# Side-chain swaps in a minibinder against an Actinocatenispora N-acetyltransferase domain-containing protein

Target sequence: MISVRPVPPDDAALTTLGVADPPPWALCLLAERDGTAVGCCVLTGAPPGPPGVVELVRIDTLVVLPGVAGAERALLTAAERFAARLGASAVLLAEYRPGIEVAGYRPTDDGYRKPLPQR

Starting binder sequence: MSEIEAIIKNFRWQVQFLADTLEDKYEEFLRTGNFGDFLRDVDELVRLLRENARVFLRRVRRALRRR

Predicted starting complex, target first:
């Protein structure tokens, strides 16, 4: 079972997964399997901005350990749910990731975007 | 953005994520009727919130000393 929870940007698990010095305002999500860190992602929005006004949630970093089934999907699902609940219109994955189109992301000039349900 | 403002924004998003999770667990309870599972899930969310709040205060305290 893969669980996803928020961690502070200086959490040691992020460093262990190879994520150094994320923005201090970023929401960092940690994926765990049986209590062991297996992936993470770093979420940002337009900083600074009015509270409760978020048009786009950006995934700056997405790291998954090799061979851990479901970790990528769990992180993407958590990020998309969070962004939708904030009222964002899309999630932007800011890095190239082969096969991400199967998850509903489309290429754009700034990465890959997945539109989110509105209203 | 100042260091303190960033720490506050980070904590607000962490709390929002946990609140969204609580709503999901409540919806699951409404579908299944399993109150024991819901209480267990809430206990875990409270634990996570307490840990996140403790770290938040440590970060604020450290930032104020660093000036």
């Amino acid at each position: 079972m893969i669980s996803v929870r928020p961690v502070p940007p200086d959490d040691a698990a992020l460093t262990t997964l190879g994520v150094a010095d994320p923005p201090p305002w970023a929401l960092c999500l940690l994926a765990e399997r049986d209590g062991t860190a297996v992936g993470c992602c770093v979420l940002t929005g337009a900083p600074p901005g009015p509270p409760g006004v978020v048009e786009l949630v950006r995934i700056d970093t997405l790291v998954v350990l090799p061979g851990v089934a479901g970790a990528e999907r769990a992180l993407l699902t958590a990020a998309e749910r969070f962004a939708a609940r904030l009222g964002a219109s899309a999630v932007l994955l800011a890095e190239y990731r082969p096969g991400i189109e199967v998850a509903g992301y489309r290429p754009t000039d700034d990465g890959y975007r997945k539109p989110l349900p509105q209203r | 953005m100042s260091e303190i403002e960033a720490i506050i924004k980070n904590f607000r998003w962490q709390v929002q994520f946990l609140a969204d999770t609580l709503e999901d667990k409540y919806e699951e309870f409404l579908r299944t009727g399993n109150f024991g599972d819901f209480l267990r899930d809430v206990d875990e969310l409270v634990r996570l919130l307490r840990e996140n709040a403790r770290v938040f205060l440590r970060r604020v305290r450290r930032a104020l000393r660093r000036r």

The target was an N-acetyltransferase domain-containing protein from Actinocatenispora, possibly a single domain of it. Its site combined nonpolar strand residues (Val4, Pro6, Leu27, Leu29, Leu43), a helix bearing Ala78, Arg81, Phe82, Arg85 and Leu86, and loops spanning Val7 to Asp10 and Pro24 to Ala26. The 67-residue binder met this surface with two helices.

All structures and effects reported here were computed by a predictive model, not measured. Each step altered the baseline, meaning the best design so far, and only improvements were carried forward.

## Step 1: D20G

Asp20, in the binder's first helix, lay against the target's Arg85 and was changed to glycine. What followed for predicted binding was a large enhancement, and D20G entered the baseline.

Gly20 only grazed Arg85, while the binder's Gln14 lost its hydrogen bond to the target's Val7 backbone and its Gln16 drew back from target Phe82. These losses do not explain the gain, although removing a side chain may have relieved crowding beside the target helix.

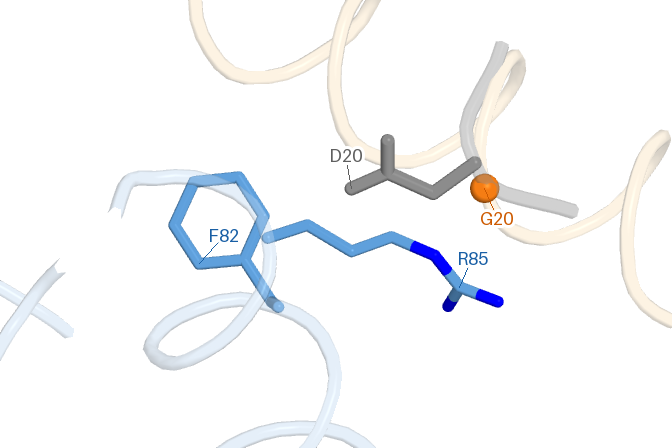
D20G beside target Phe82 and Arg85, with the old side chain in gray, the new residue in orange and target residues in blue. In every panel, a dashed line is a polar contact in that particular model; only those that persist from model to model count as bonds in the text.

## Step 2: E44S

Glu44, in the binder's second helix, had no lasting contact with the target. Once E44S was made, the modelled interaction was preserved at about the baseline level. Serine likewise stayed clear, and a new hydrogen bond from binder Asn52 to the target's Pro6 backbone brought no evident benefit.

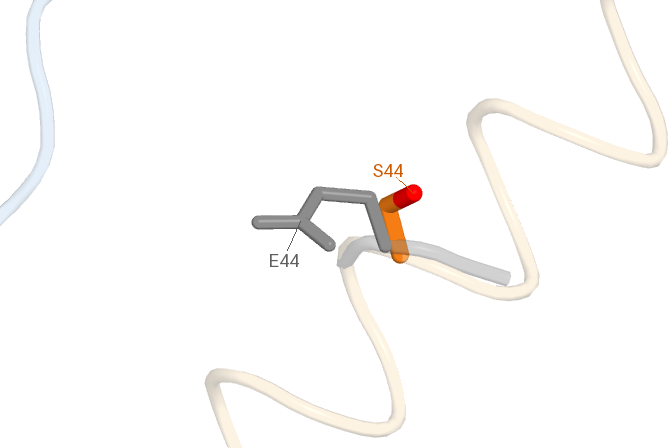
E44S, with no target residue near enough to be drawn.

## Step 3: E23N

The binder's Glu23 formed a salt bridge from the first helix to target Arg85. With E23N, affinity was expected to stay put. Asparagine gave up the contact, suggesting that this ion pair contributed little.

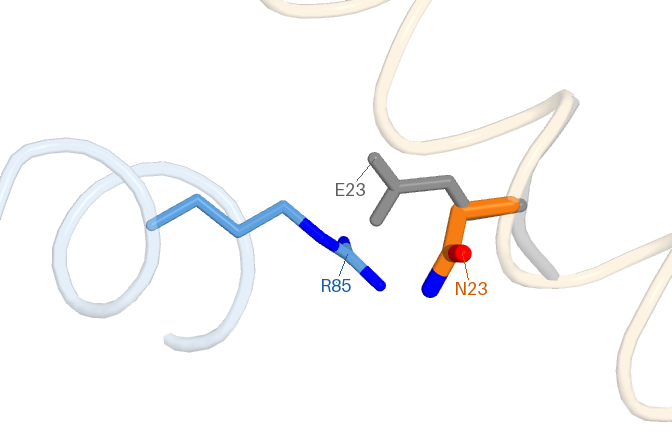
E23N with target Arg85.

## Step 4: F17L

Phe17, in the binder's first helix, nestled among the target's Val4, Pro6, Leu27, Leu29, Ala78 and Phe82. It was changed to leucine, and a large impairment of predicted binding followed.

Leu17 no longer reached Val4 or Ala78. Elsewhere, binder Gln14 and Gly20 gained hydrogen bonds to target Val7 and Arg85, respectively, while binder Arg59 lost one to target Pro24. The short, branched side chain probably filled this hydrophobic patch less well.

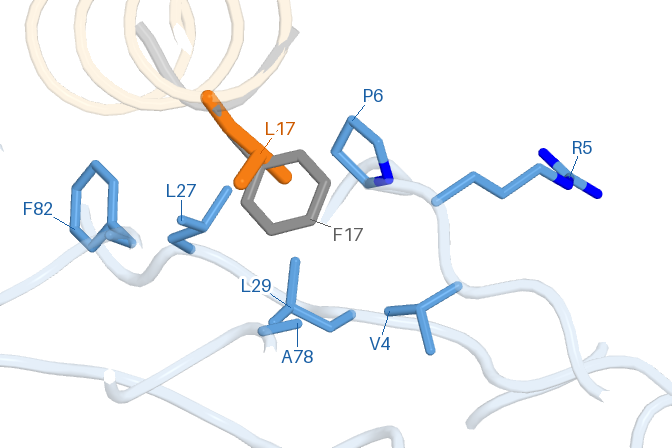
F17L with target Val4, Arg5, Pro6, Leu27, Leu29, Ala78 and Phe82.

## Step 5: K9Q+V60L

The binder's Lys9, in the first helix, rested on target Trp25, whereas its Val60, in the second, made no stable contact. Once K9Q+V60L was made, the modelled interaction was strengthened, and both swaps joined the baseline. Gln9 still lay on Trp25 and Leu60 remained off the target, so the contacts neither explain the gain nor assign it to either swap.

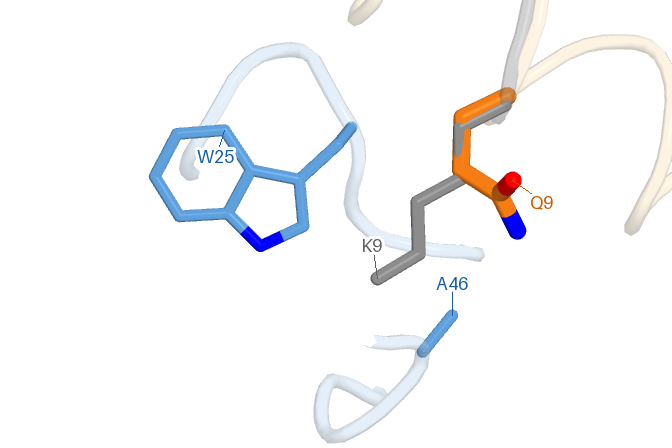
K9Q with target Trp25 and Ala46.

## Step 6: F17W

Tryptophan replaced the binder's Phe17 in the patch around target Leu27, Leu29 and Phe82. Affinity was predicted to decrease sharply. Trp17 kept most of the old neighbours and reached target Arg5 but lost Ala78, and the salt bridge between binder Glu27 and target Arg81 disappeared. The larger ring system probably fitted the patch poorly despite being aromatic.

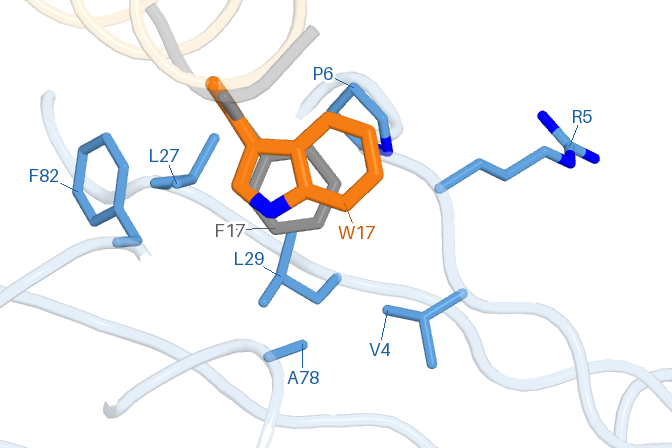
F17W with target Val4, Arg5, Pro6, Leu27, Leu29, Ala78 and Phe82.

## Step 7: F17D

The binder was changed by F17D, placing a carboxylate where phenylalanine had met the target's nonpolar patch. The predicted consequence was impaired binding.

Asp17 retained only target Phe82, binder Trp13 lost target Leu43, and binder Glu27 lost its bridge to target Arg81. A charged group presumably suited this surface badly, though the contacts do not explain why the penalty was milder than for leucine or tryptophan.

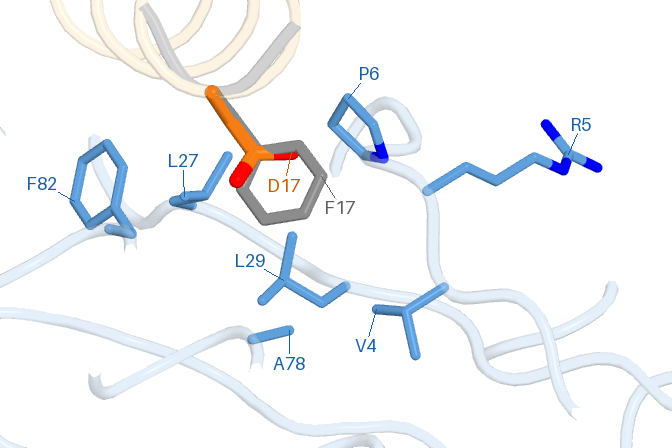
F17D with target Val4, Arg5, Pro6, Leu27, Leu29, Ala78 and Phe82.

## Step 8: L18A+R58M

Leu18 in the binder's first helix touched target Pro6, and Arg58 in its second paired with target Asp10. Once L18A+R58M was made, the computed interaction remained much as in the baseline. Both contacts vanished, and binder Phe17 slipped away from target Val4, so none of these appeared essential.

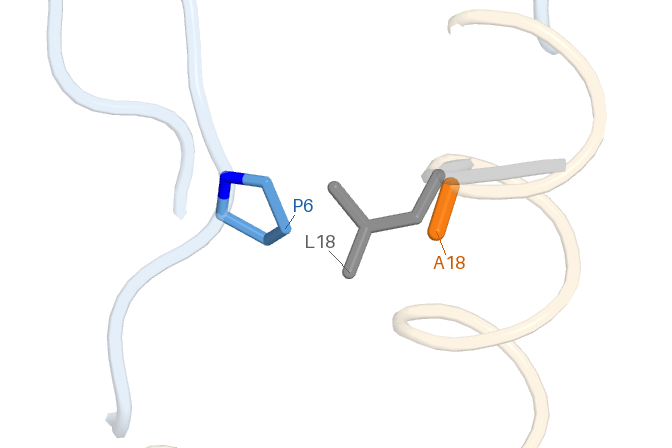
L18A with target Pro6.

## Step 9: L18A+E27K

Binder Leu18, against target Pro6, again became alanine, while lysine replaced the first-helix Glu27 that bridged to target Arg81. Affinity was expected to hold steady. Ala18 left Pro6, Lys27 lay near the similarly charged target Arg85, and binder Asn52 met target Pro8. Solvent may have softened the repulsion between the flexible, charged side chains.

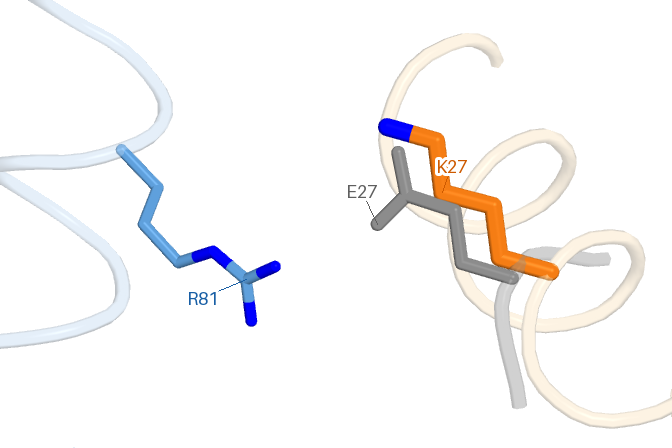
E27K with target Arg81.

## Step 10: R58D

The binder was changed by R58D, reversing the charge that had paired with target Asp10. There was no net effect on predicted binding. Asp58 made no persistent contact, which again suggested that this salt bridge was dispensable.

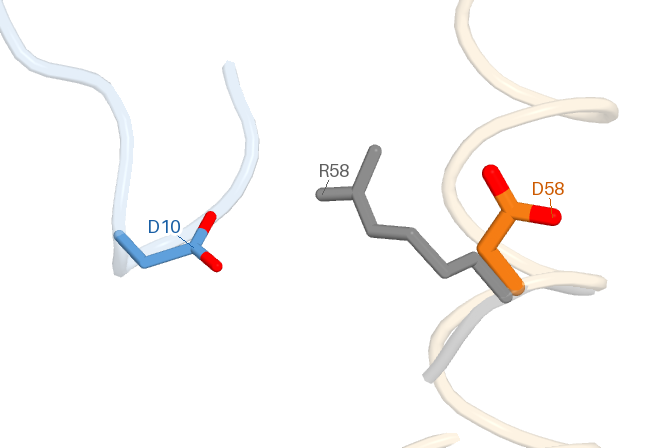
R58D with target Asp10.

## Step 11: M1Q+R59A

The binder's N-terminal Met1 leaned on target Trp25, and its second-helix Arg59 on target Pro9. Once M1Q+R59A was made, the modelled interaction was undermined. Neither new residue engaged the target, and binder Arg58 lost its bridge to target Asp10. Reduced coverage of the target loops was a plausible cause, but the swaps' effects could not be separated.

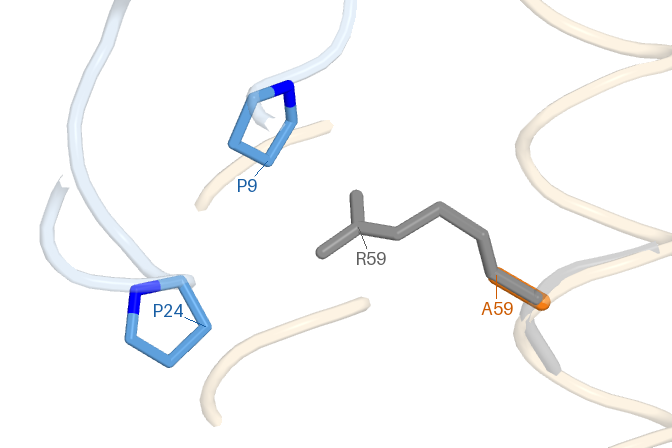
R59A with target Pro9 and Pro24.

## Step 12: N10S

Asn10, in the binder's first helix, touched target Pro9 and Trp25 and hydrogen-bonded to the Ala26 backbone. With N10S, affinity was predicted to increase, and the swap entered the baseline.

Ser10 kept Trp25 and the hydrogen bond but released Pro9, while binder Glu27 lost its bridge to target Arg81. The small hydroxyl side chain may have satisfied the same backbone partner with less crowding.

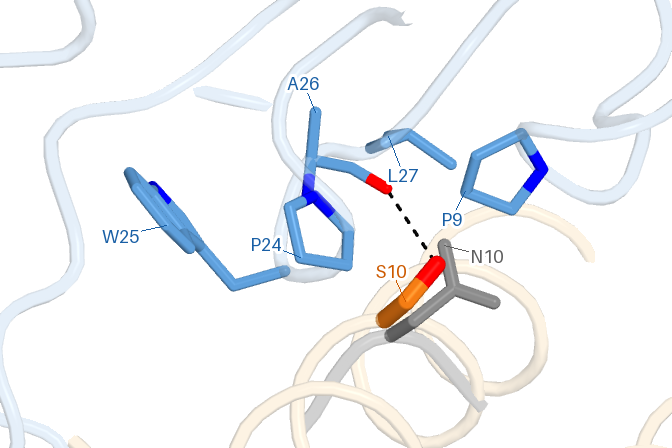
N10S with target Pro9, Pro24, Trp25, Ala26 and Leu27.

## Step 13: Q16K

The binder's first-helix Gln16, which only brushed target Phe82 and Leu86, was changed to lysine. No net effect on predicted binding followed. Lys16 lay more fully against both residues, presumably through its methylene groups, but the added contact apparently counted for little.

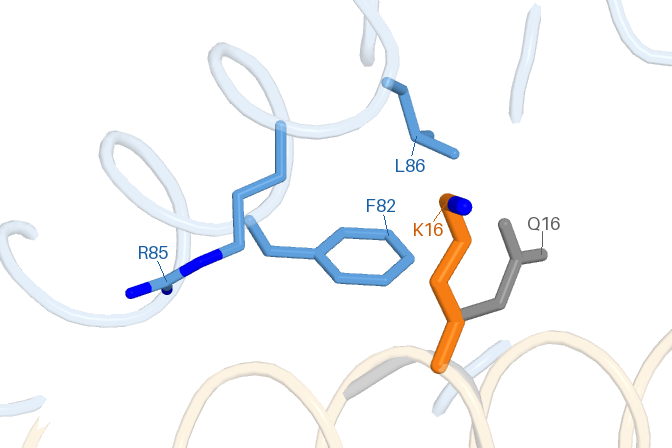
Q16K with target Phe82, Arg85 and Leu86.

## Step 14: S10N+L48D

Binder Ser10 engaged target Trp25 and the Ala26 backbone, while Leu48, in the binder's second helix, lay along target Arg5. Once S10N+L48D was made, the modelled interaction was preserved, and the baseline kept Ser10.

Asn10 held the same partners, Asp48 scarcely reached Arg5, and binder Arg59 gained a hydrogen bond to the target's Pro24 backbone. Either L48D offset the return to asparagine or serine's advantage depended on context.

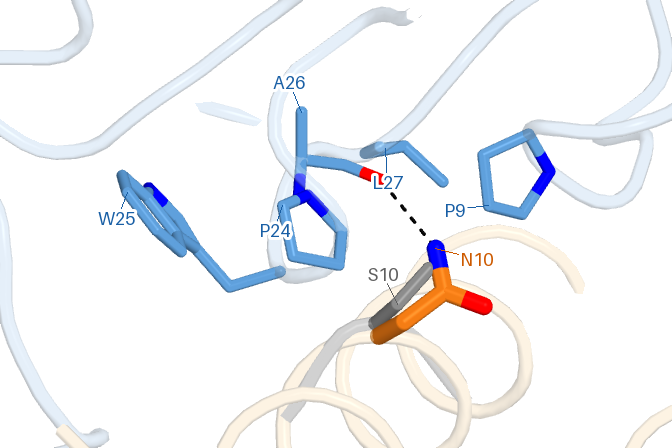
S10N with target Pro9, Pro24, Trp25, Ala26 and Leu27.

## Step 15: D24V

Asp24, in the binder's first helix, formed salt bridges with target Arg81 and Arg85. With D24V, affinity was expected to decrease. The binder adopted a different pose, with Val24 against target Pro6, Leu27 and Phe82, where binder Phe17 had been. The carboxylate had probably helped to hold the helix in register, whereas valine favored the nonpolar patch.

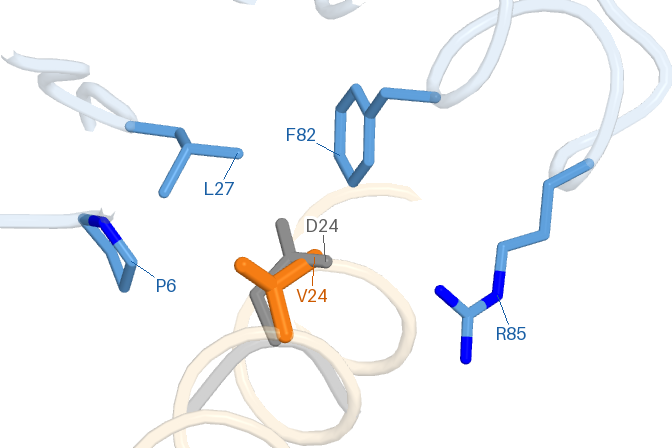
D24V with target Pro6, Leu27, Phe82 and Arg85, the old binder superimposed on the new pose.

## Step 16: N52D

The binder's second-helix Asn52, hydrogen-bonded to the target's Pro6 backbone, was changed to aspartate. What followed for predicted binding was impairment. Asp52 made only glancing contact with Pro6, although binder Arg59 gained a hydrogen bond to the target's Pro24 backbone. The likely reason was that an amide can donate a hydrogen bond to a backbone carbonyl and a carboxylate cannot.

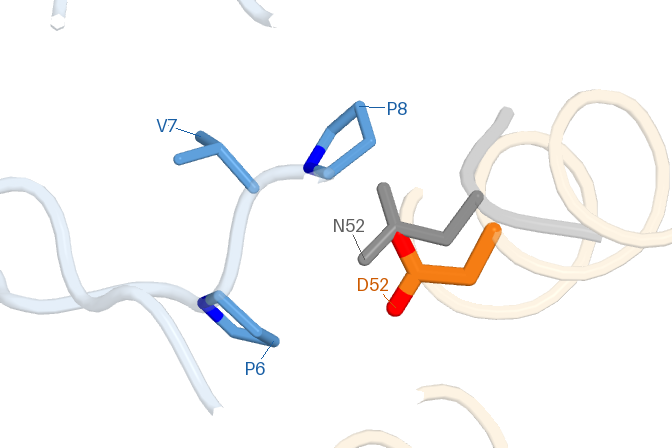
N52D with target Pro6, Val7 and Pro8.

## Step 17: R59L

The binder's Arg59 rested against target Pro9. Once R59L was made, the computed interaction stayed near the baseline. Leu59 left Pro9 and merely skimmed target Asp10, suggesting that arginine itself was not required here.

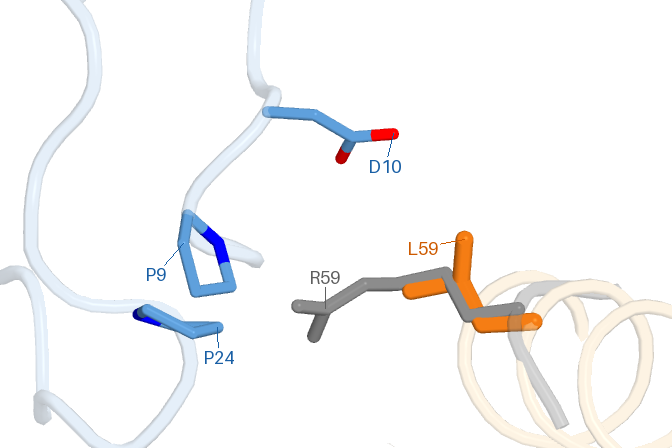
R59L with target Pro9, Asp10 and Pro24.

## Step 18: F17M+V55R

Binder Phe17 occupied the target's nonpolar patch, and the second-helix Val55 touched target Pro8. With F17M+V55R, affinity was predicted to stay put.

Met17 lost target Val4 and Ala78, as leucine had. Arg55 kept Pro8 and bridged to target Asp11, despite approaching the target's positive Arg5, while binder Arg58 lost target Asp10. Flexible methionine may have fitted tolerably, or the new bridge may have offset its cost.

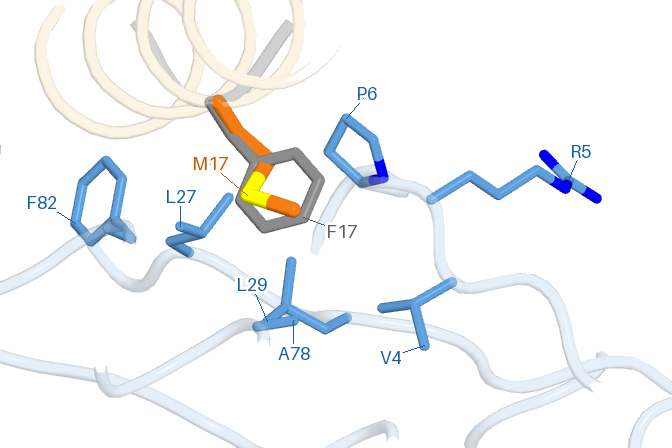
F17M with target Val4, Arg5, Pro6, Leu27, Leu29, Ala78 and Phe82.

## Step 19: Q9H+F17L

The binder was changed at Gln9, which lay on target Trp25, and at Phe17 in the nonpolar patch, giving Q9H+F17L. Predicted binding was impaired. His9 stayed on Trp25 and added a hydrogen bond to its backbone, but Leu17 again missed target Val4 and Ala78. Given its effect alone, F17L was the likelier cause.

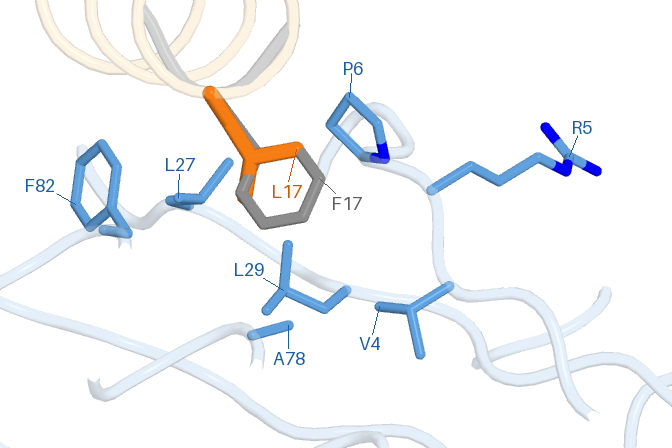
F17L with target Val4, Arg5, Pro6, Leu27, Leu29, Ala78 and Phe82.

## K9Q+N10S+D20G+V60L

The best design overall was the baseline set at step 12, which was predicted to bind far better than the starting binder and had a confidently modelled interface.

Final binder sequence: MSEIEAIIQSFRWQVQFLAGTLEDKYEEFLRTGNFGDFLRDVDELVRLLRENARVFLRRLRRALRRR

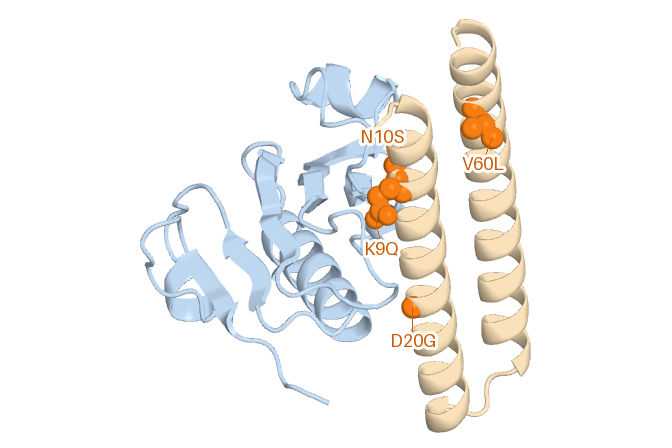
The final complex, with the target in pale blue, the binder in pale orange and side chains that differ from the start as orange spheres.

The predictions favored a hydrophobic centre on the binder's first helix. Phe17 covered the target patch from Val4 and Pro6 across to Ala78 and Phe82, while binder Trp13, never swapped, lay on target Leu27, Leu43, Thr44, Phe82 and Leu86. Around this centre they favored glycine at binder position 20, whose backbone hydrogen-bonded to target Arg85 in the final model, and a carboxylate at 24 facing target Arg81 and Arg85. Neutral hydrogen-bonding side chains suited the target backbone, with binder Asn52 at Pro6 and, less certainly, serine in preference to asparagine at binder position 10, opposite Ala26. The binder's Gln9 and Leu60 were supported only as a pair.

The predictions disfavored leucine, tryptophan or aspartate at binder position 17, valine at 24, aspartate at 52 and the combination M1Q+R59A. They were largely indifferent to the salt bridges from binder positions 23, 27 and 58, which seemed to matter less than the fit of the nonpolar centre and the polar contacts that positioned it.